User: The target is a globin family profile domain-containing protein from Marseilleviridae, possibly a single domain of it. What site does this 64-residue minibinder face?

Target: MQRIIFSFQRKRKKRNVMNDSLCRALKEQVKNLLEDLCEVFKDEPEKKADVRFVQLFFSVIPEEKLMEHFVKFVLPHADKIHSKNEDFFIKNTDLWRGLPDEKVKMVSDMWVTGRLDPDDKQMMWDYFECYVELAKSWRKRK

Starting binder: SNSNYFIQAALVIFLRIFRPREESEESEEELEEKFEQLEKIAEKYKGTGDIDGAAKAFLEVVLQ

In silico complex, binder last:
Amino acid sequence: MQRIIFSFQRKRKKRNVMNDSLCRALKEQVKNLLEDLCEVFKDEPEKKADVRFVQLFFSVIPEEKLMEHFVKFVLPHADKIHSKNEDFFIKNTDLWRGLPDEKVKMVSDMWVTGRLDPDDKQMMWDYFECYVELAKSWRKRK
Amino acid sequence: SNSNYFIQAALVIFLRIFRPREESEESEEELEEKFEQLEKIAEKYKGTGDIDGAAKAFLEVVLQ
Repeated sequence: MQRIIFSFQRKRKKRNVMNDSLCRALKEQVKNLLEDLCEVFKDEPEKKADVRFVQLFFSVIPEEKLMEHFVKFVLPHADKIHSKNEDFFIKNTDLWRGLPDEKVKMVSDMWVTGRLDPDDKQMMWDYFECYVELAKSWRKRK
Repeated sequence: SNSNYFIQAALVIFLRIFRPREESEESEEELEEKFEQLEKIAEKYKGTGDIDGAAKAFLEVVLQ
């Protein structure tokens, strides 16, 4: 009887901890990516400042809201992440709606002139795959 | 809102990180001023739940 009671309590606690831990895991993995980038760019102050901007942006987002936004806006495009279709994300005019044309041109120019080391690009895709799996698990258990 | 400011902010800021070093035209003073502006935006939106508003405000600073 004691084992059965603890089993039910452990099941319910494990389920609640899993849901909370998925949101925490998503935000932690975003934090981990940004810390890795800080180390990569430790001798490049301008890049390091950009990483700090991203850290500050995500610091104001509660972990539950981060998951909700990722599920709503990113998870529907998981197939584009699986296929590493960066052009979908950069050239989709609906994605950039709300920005002045001048700013959209700045983003396009960053992409055209930007060169990502293949290993850095692969690291970014690996993190995004992790985020997709966390989001799928969270949606399933919600 | 049907706006994607959250995704836009994330993509733009990551793209800035991966720009070639020689294409950075911002001085340390300009970067410090942007960070101070972003801190004020972060304080303004802290606890509000307005993620789209925060993302839009961040975008306007980092795309200056």

Model: The site is mostly helical and rich in hydrophobic target residues, including Phe53, Phe57, Phe73 and Trp96, alongside charged ones such as Lys47 and Asp50. The binder meets it with three helices and the loop after the first. All structures here are computed, so every binding effect is a prediction rather than a measurement.

User: Take the starting binder as the incumbent, the best design so far, which each trial modifies and is compared with. Does Glu26→Lys impair binding?

Model: No, predicted binding is left intact. This loop glutamate sits near the like charge of target Asp50, whereas lysine makes a backbone hydrogen bond with target Glu46. Some hydrophobic contacts of helix 1 disappear, perhaps offsetting the better charge match. The change is not kept.

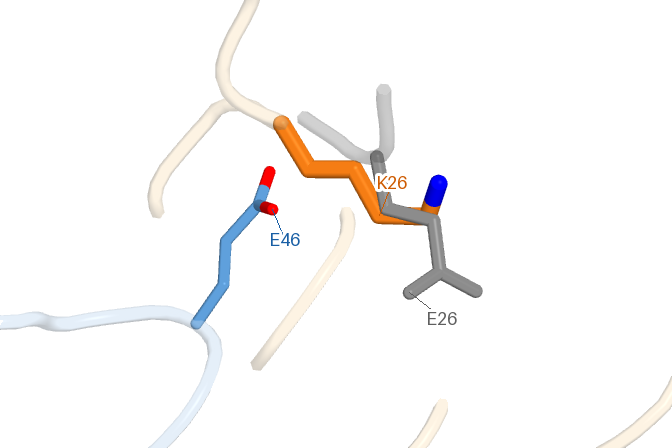
Glu26→Lys beside target Glu46, with the old side chain gray, the new one orange and the target blue. These views use one predicted model apiece and draw its polar contacts as dashes; some don't hold up in repeat predictions, and the text doesn't count them.

User: Does Asn4→Gln make it a weaker binder?

Model: No, a stronger one, by prediction. In helix 1, asparagine touches target Phe73; glutamine keeps that contact and also reaches target Leu95. Its extra methylene plausibly helps it span the two. This variant becomes the incumbent.

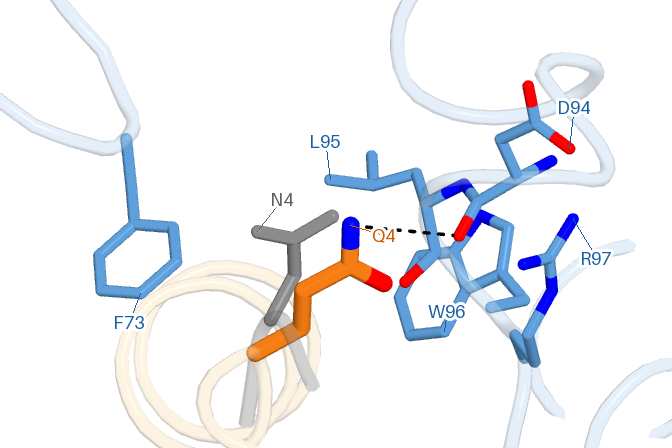
Asn4→Gln with target Phe73, Leu95 and Trp96.

User: How would you characterise the impact of Gln8→Tyr on the bound state?

Model: The modelled bound state is greatly destabilised. This helix 1 glutamine hydrogen-bonds to the target backbone at Leu95 and Arg97. Tyrosine still lies against target Trp96 and Leu99 but makes neither bond, which probably explains the loss. Glutamine stays.

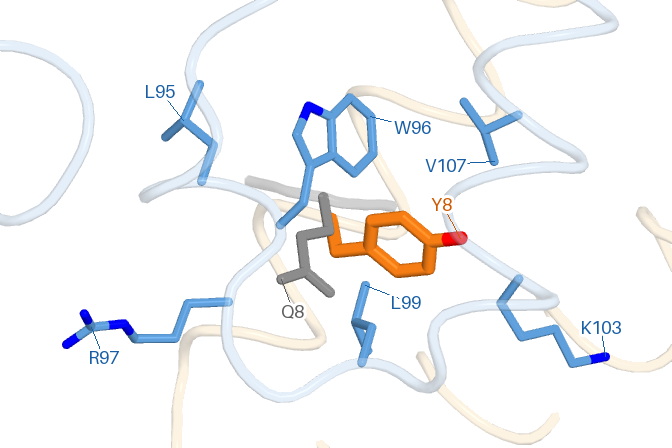
Gln8→Tyr with target Leu95, Trp96, Arg97 and Leu99.

User: Weaker or stronger: the binder with Leu63→Ile?

Model: Weaker, as predicted. At the end of helix 3, both residues touch target Lys103 and form a backbone hydrogen bond with it, so the contacts do not explain the drop. Leucine stays.

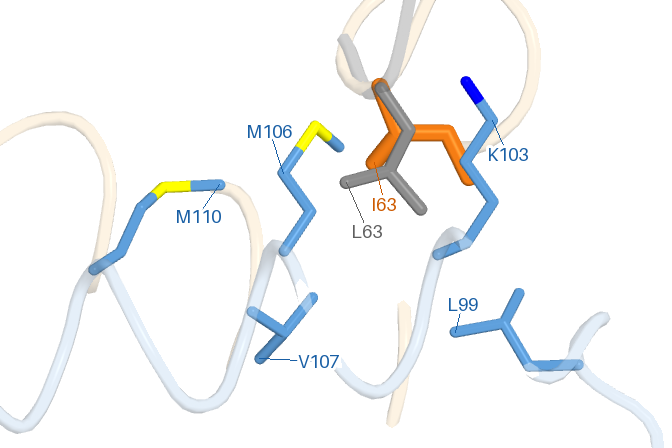
Leu63→Ile with target Lys103, Met106 and Val107.

User: Does Ser3→Tyr impair binding?

Model: Yes, predicted binding is severely impaired. Just before helix 1, serine touches target Phe73, and tyrosine adds target His69 and Lys72. However, binder Phe14 loses target Leu33, and binder Ile17 loses its backbone hydrogen bond to target Lys47. The bulky ring may shift the whole helix. Serine stays.

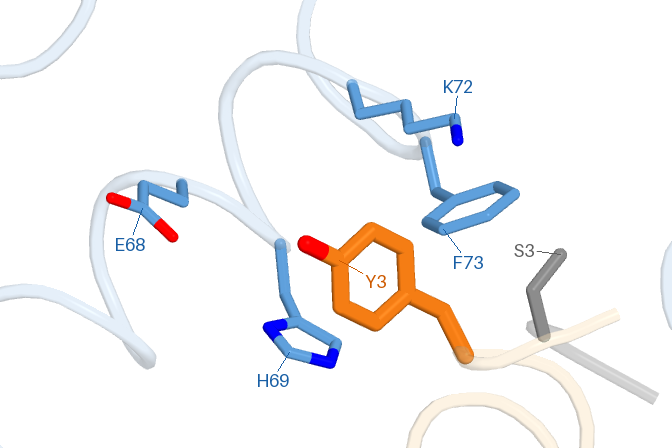
Ser3→Tyr with target His69, Lys72 and Phe73.

User: Does Ile17→Gln make it a weaker binder?

Model: Yes, it is predicted to be far weaker. Late in helix 1, isoleucine nestles among target Phe41, Asp50, Val51 and Val54, with a backbone hydrogen bond to Lys47. Glutamine retains only Phe41, suggesting that a polar amide suits this largely hydrophobic patch poorly. Isoleucine stays.

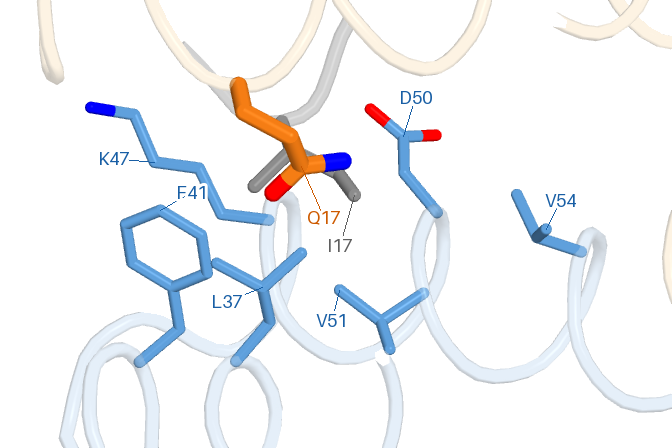
Ile17→Gln with target Phe41, Lys47, Val51 and Val54.

User: What does Ala54→Tyr do to the bound state?

Model: The modelled bound state is greatly stabilised. This helix 3 alanine only grazes target Val60. Tyrosine lies against target Phe57, Val60 and Ile61 and hydrogen-bonds to the target backbone at Leu56 and Phe57. Its ring appears to fill unused space while its hydroxyl anchors it. This becomes the incumbent, with binder Gln4 retained.

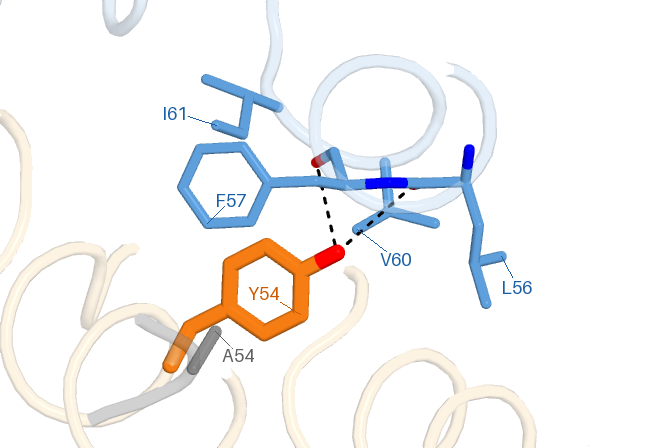
Ala54→Tyr with target Leu56, Phe57, Val60 and Ile61.

User: Weaker or stronger with Pro20→His?

Model: Neither, by prediction. The loop proline touches target Thr113 and Gly114. Histidine gains a backbone hydrogen bond to Thr113 but leaves Gly114, and binder Arg21 loses its salt bridge to target Glu44. These effects may cancel, and the incumbent stands.

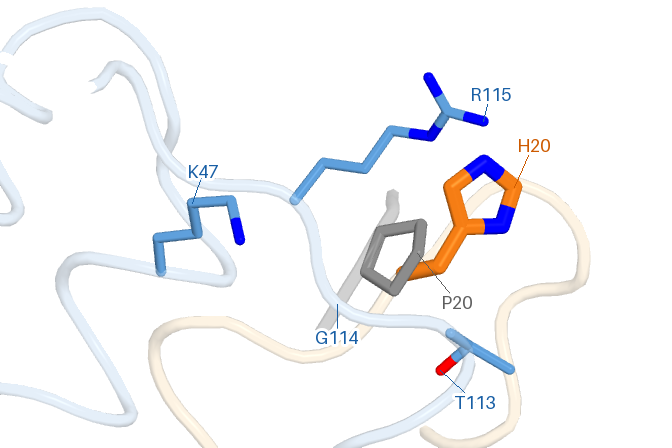
Pro20→His with target Thr113, Gly114 and Arg115.

User: Does Phe18→His impair binding?

Model: No, computed binding is about the same. Either ring, at the end of helix 1, meets target Leu116 and Met124, so a more polar aromatic seems acceptable here. Phenylalanine stays.

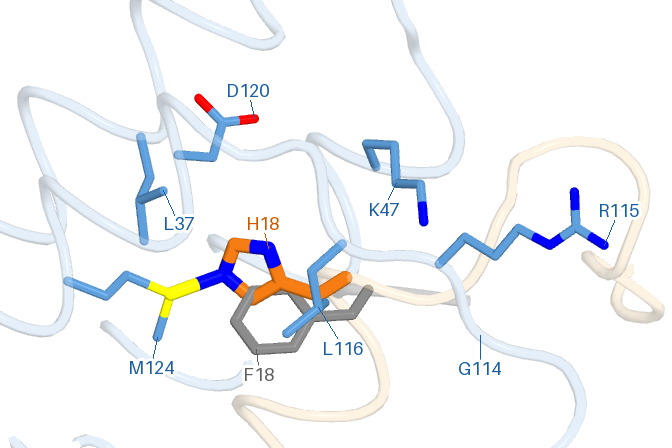
Phe18→His with target Leu37, Leu116 and Met124.

User: Does Gly49→Phe make it a weaker binder?

Model: No, predicted binding is essentially unchanged. In the loop before helix 3, glycine hardly reaches target Lys65, while phenylalanine rests against it. Covering a flexible lysine probably offers little. Glycine stays.

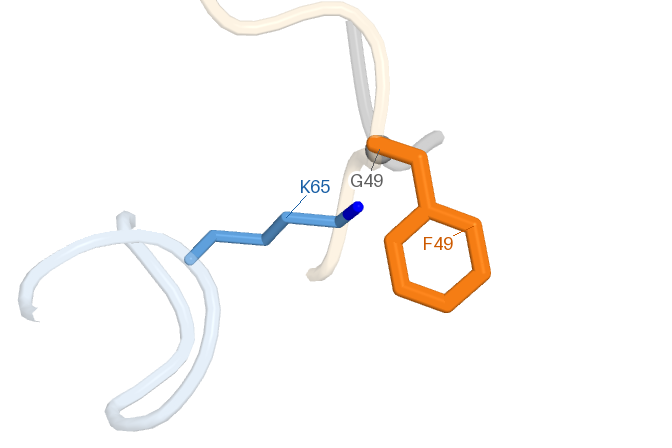
Gly49→Phe with target Lys65.

User: How would you characterise the impact of Phe35→Ile?

Model: The modelled bound state is about as stable as before. This helix 2 phenylalanine covers target Arg52, Phe53 and Leu56. Isoleucine trades Leu56 for target Ala49, apparently an even exchange. The change is not kept.

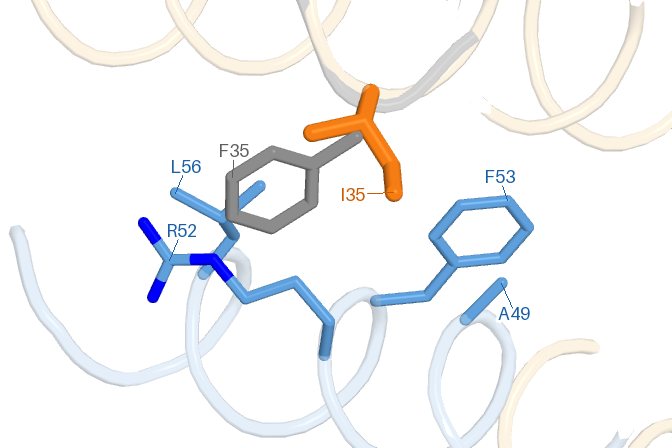
Phe35→Ile with target Ala49, Arg52, Phe53 and Leu56.

User: Weaker or stronger with Pro20→Ser?

Model: Neither is predicted. Serine keeps the loop's contact with target Thr113 and gives up target Gly114. Together with the histidine trial, this suggests that proline's rigidity is dispensable here. The incumbent stands.

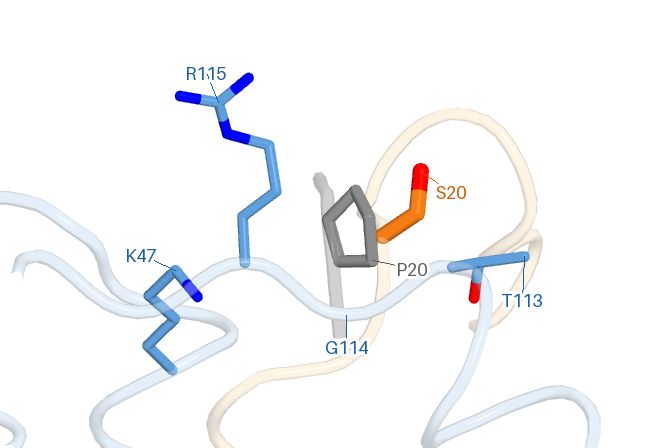
Pro20→Ser with target Thr113, Gly114 and Arg115.

User: Does Ile13→Gly impair binding?

Model: No, it improves predicted binding. In helix 1, isoleucine contacts target Val54 and Phe57, while glycine merely brushes Val54. These local contacts do not explain the gain, and glycine usually destabilises helices. Removing bulk may let neighbours settle, since binder Phe14 now reaches target Leu37 and binder Lys34 reaches target Phe53, though other contacts are lost. The change joins Gln4 and Tyr54 in the incumbent.

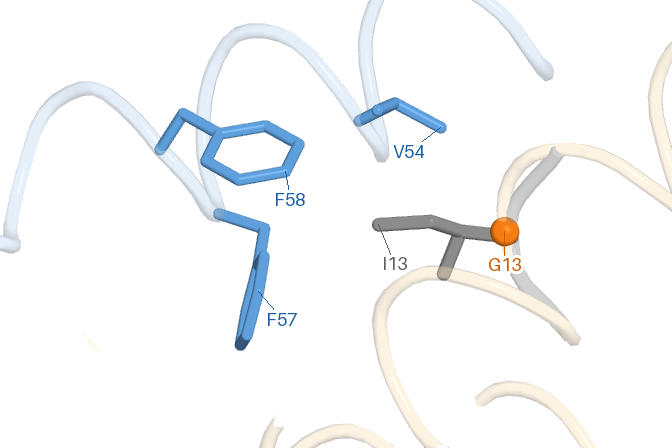
Ile13→Gly with target Val54, Phe57 and Phe58.

User: Does Asp52→Tyr make it a weaker binder?

Model: Yes, weaker in the prediction. This helix 3 aspartate scarcely meets target His69, and tyrosine only skims that residue and target Lys72. Meanwhile, binder Phe6 and Ile7 lose target Phe73 and Val74, respectively. Those losses also occur in neutral trials, so the cause is unclear. Aspartate stays.

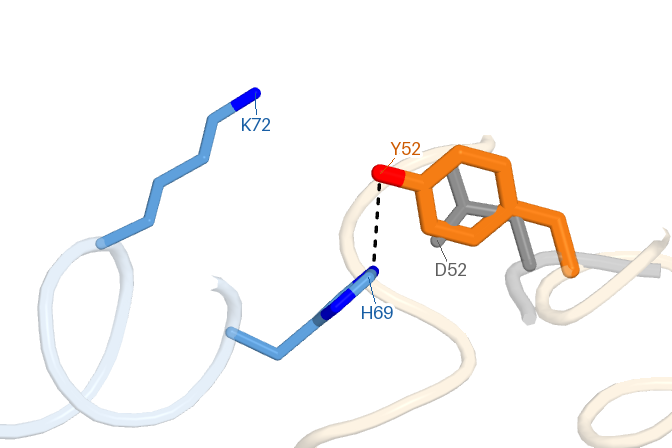
Asp52→Tyr with target His69 and Lys72.

User: How does Arg19→Val affect the bound state?

Model: Its computed stability is essentially unaltered. This loop position keeps its backbone hydrogen bond to target Lys47, but exchanges a salt bridge with target Asp50 for hydrophobic contact with target Met110, which may compensate. Arginine stays.

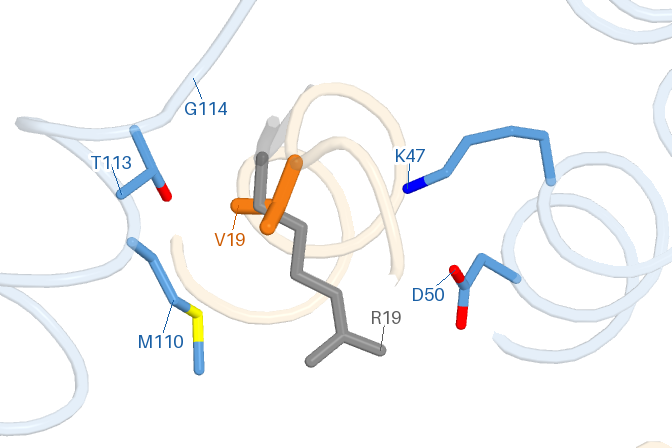
Arg19→Val with target Lys47, Asp50 and Met110.

User: Weaker or stronger with Phe35→Tyr?

Model: Neither, as modelled. From helix 2, both rings cover target Arg52, Phe53 and Leu56, and the hydroxyl finds no new partner. The incumbent stands.

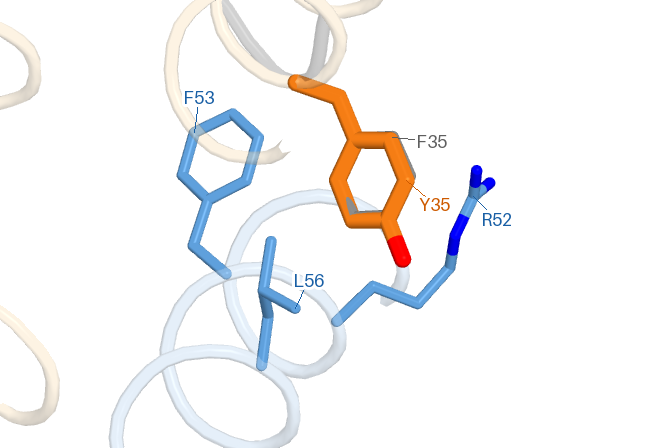
Phe35→Tyr with target Arg52, Phe53 and Leu56.

User: Does Phe6→Tyr impair binding?

Model: Yes, predicted binding is impaired. This helix 1 phenylalanine sits among target Phe57, Phe58, Ile61, Leu66, His69 and Phe73. Tyrosine loses Leu66 and Phe73, probably because the snug, mostly nonpolar pocket accommodates a hydroxyl poorly. Phenylalanine stays.

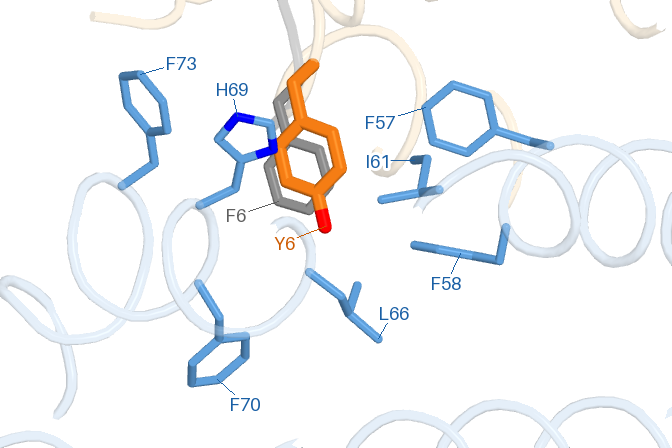
Phe6→Tyr with target Phe57, Phe58, Leu66 and Phe73.

User: Does Phe35→Trp make it a weaker binder?

Model: No, expected binding is about the same. The larger ring on helix 2 still meets target Arg52, Phe53 and Leu56, so extra size seems to add nothing. The change is not kept.

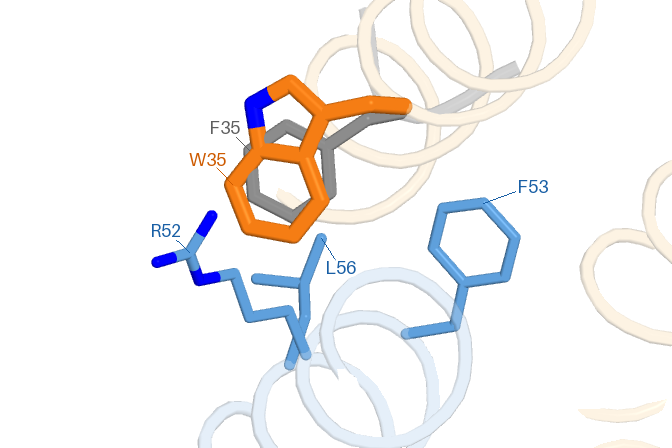
Phe35→Trp with target Arg52, Phe53 and Leu56.

User: Which design ranks best overall?

Model: The one carrying Asn4→Gln + Ile13→Gly + Ala54→Tyr. It is predicted to bind far better than the starting binder, and its interface is modelled with confidence.

Final binder: SNSQYFIQAALVGFLRIFRPREESEESEEELEEKFEQLEKIAEKYKGTGDIDGYAKAFLEVVLQ

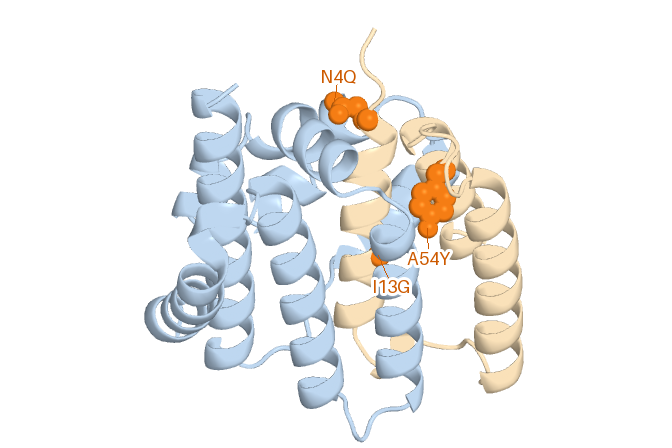
The whole final complex, with the target pale blue, the binder pale orange and the side chains that differ from the start as orange spheres.

User: What does this target want from a binder?

Model: The predictions favour an interface carried by helix 1 and supported by helix 3. On the binder, that means phenylalanine at 6 for the aromatic pocket, glutamine at 8 for hydrogen bonds to the target backbone, hydrophobic isoleucine at 17, and tyrosine at 54 for both packing and hydrogen bonding. They also prefer glutamine to asparagine at 4, glycine to isoleucine at 13, and leucine to isoleucine at 63.

Binder position 35 accepts each hydrophobic or aromatic side chain tried, and the changes at 18, 19, 20, 26 and 49 make little predicted difference. The predictions disfavour glutamine at 17 and tyrosine at 3, 6, 8 or 52. They favour added bulk where it gains close contacts while leaving the existing hydrogen bonds in place.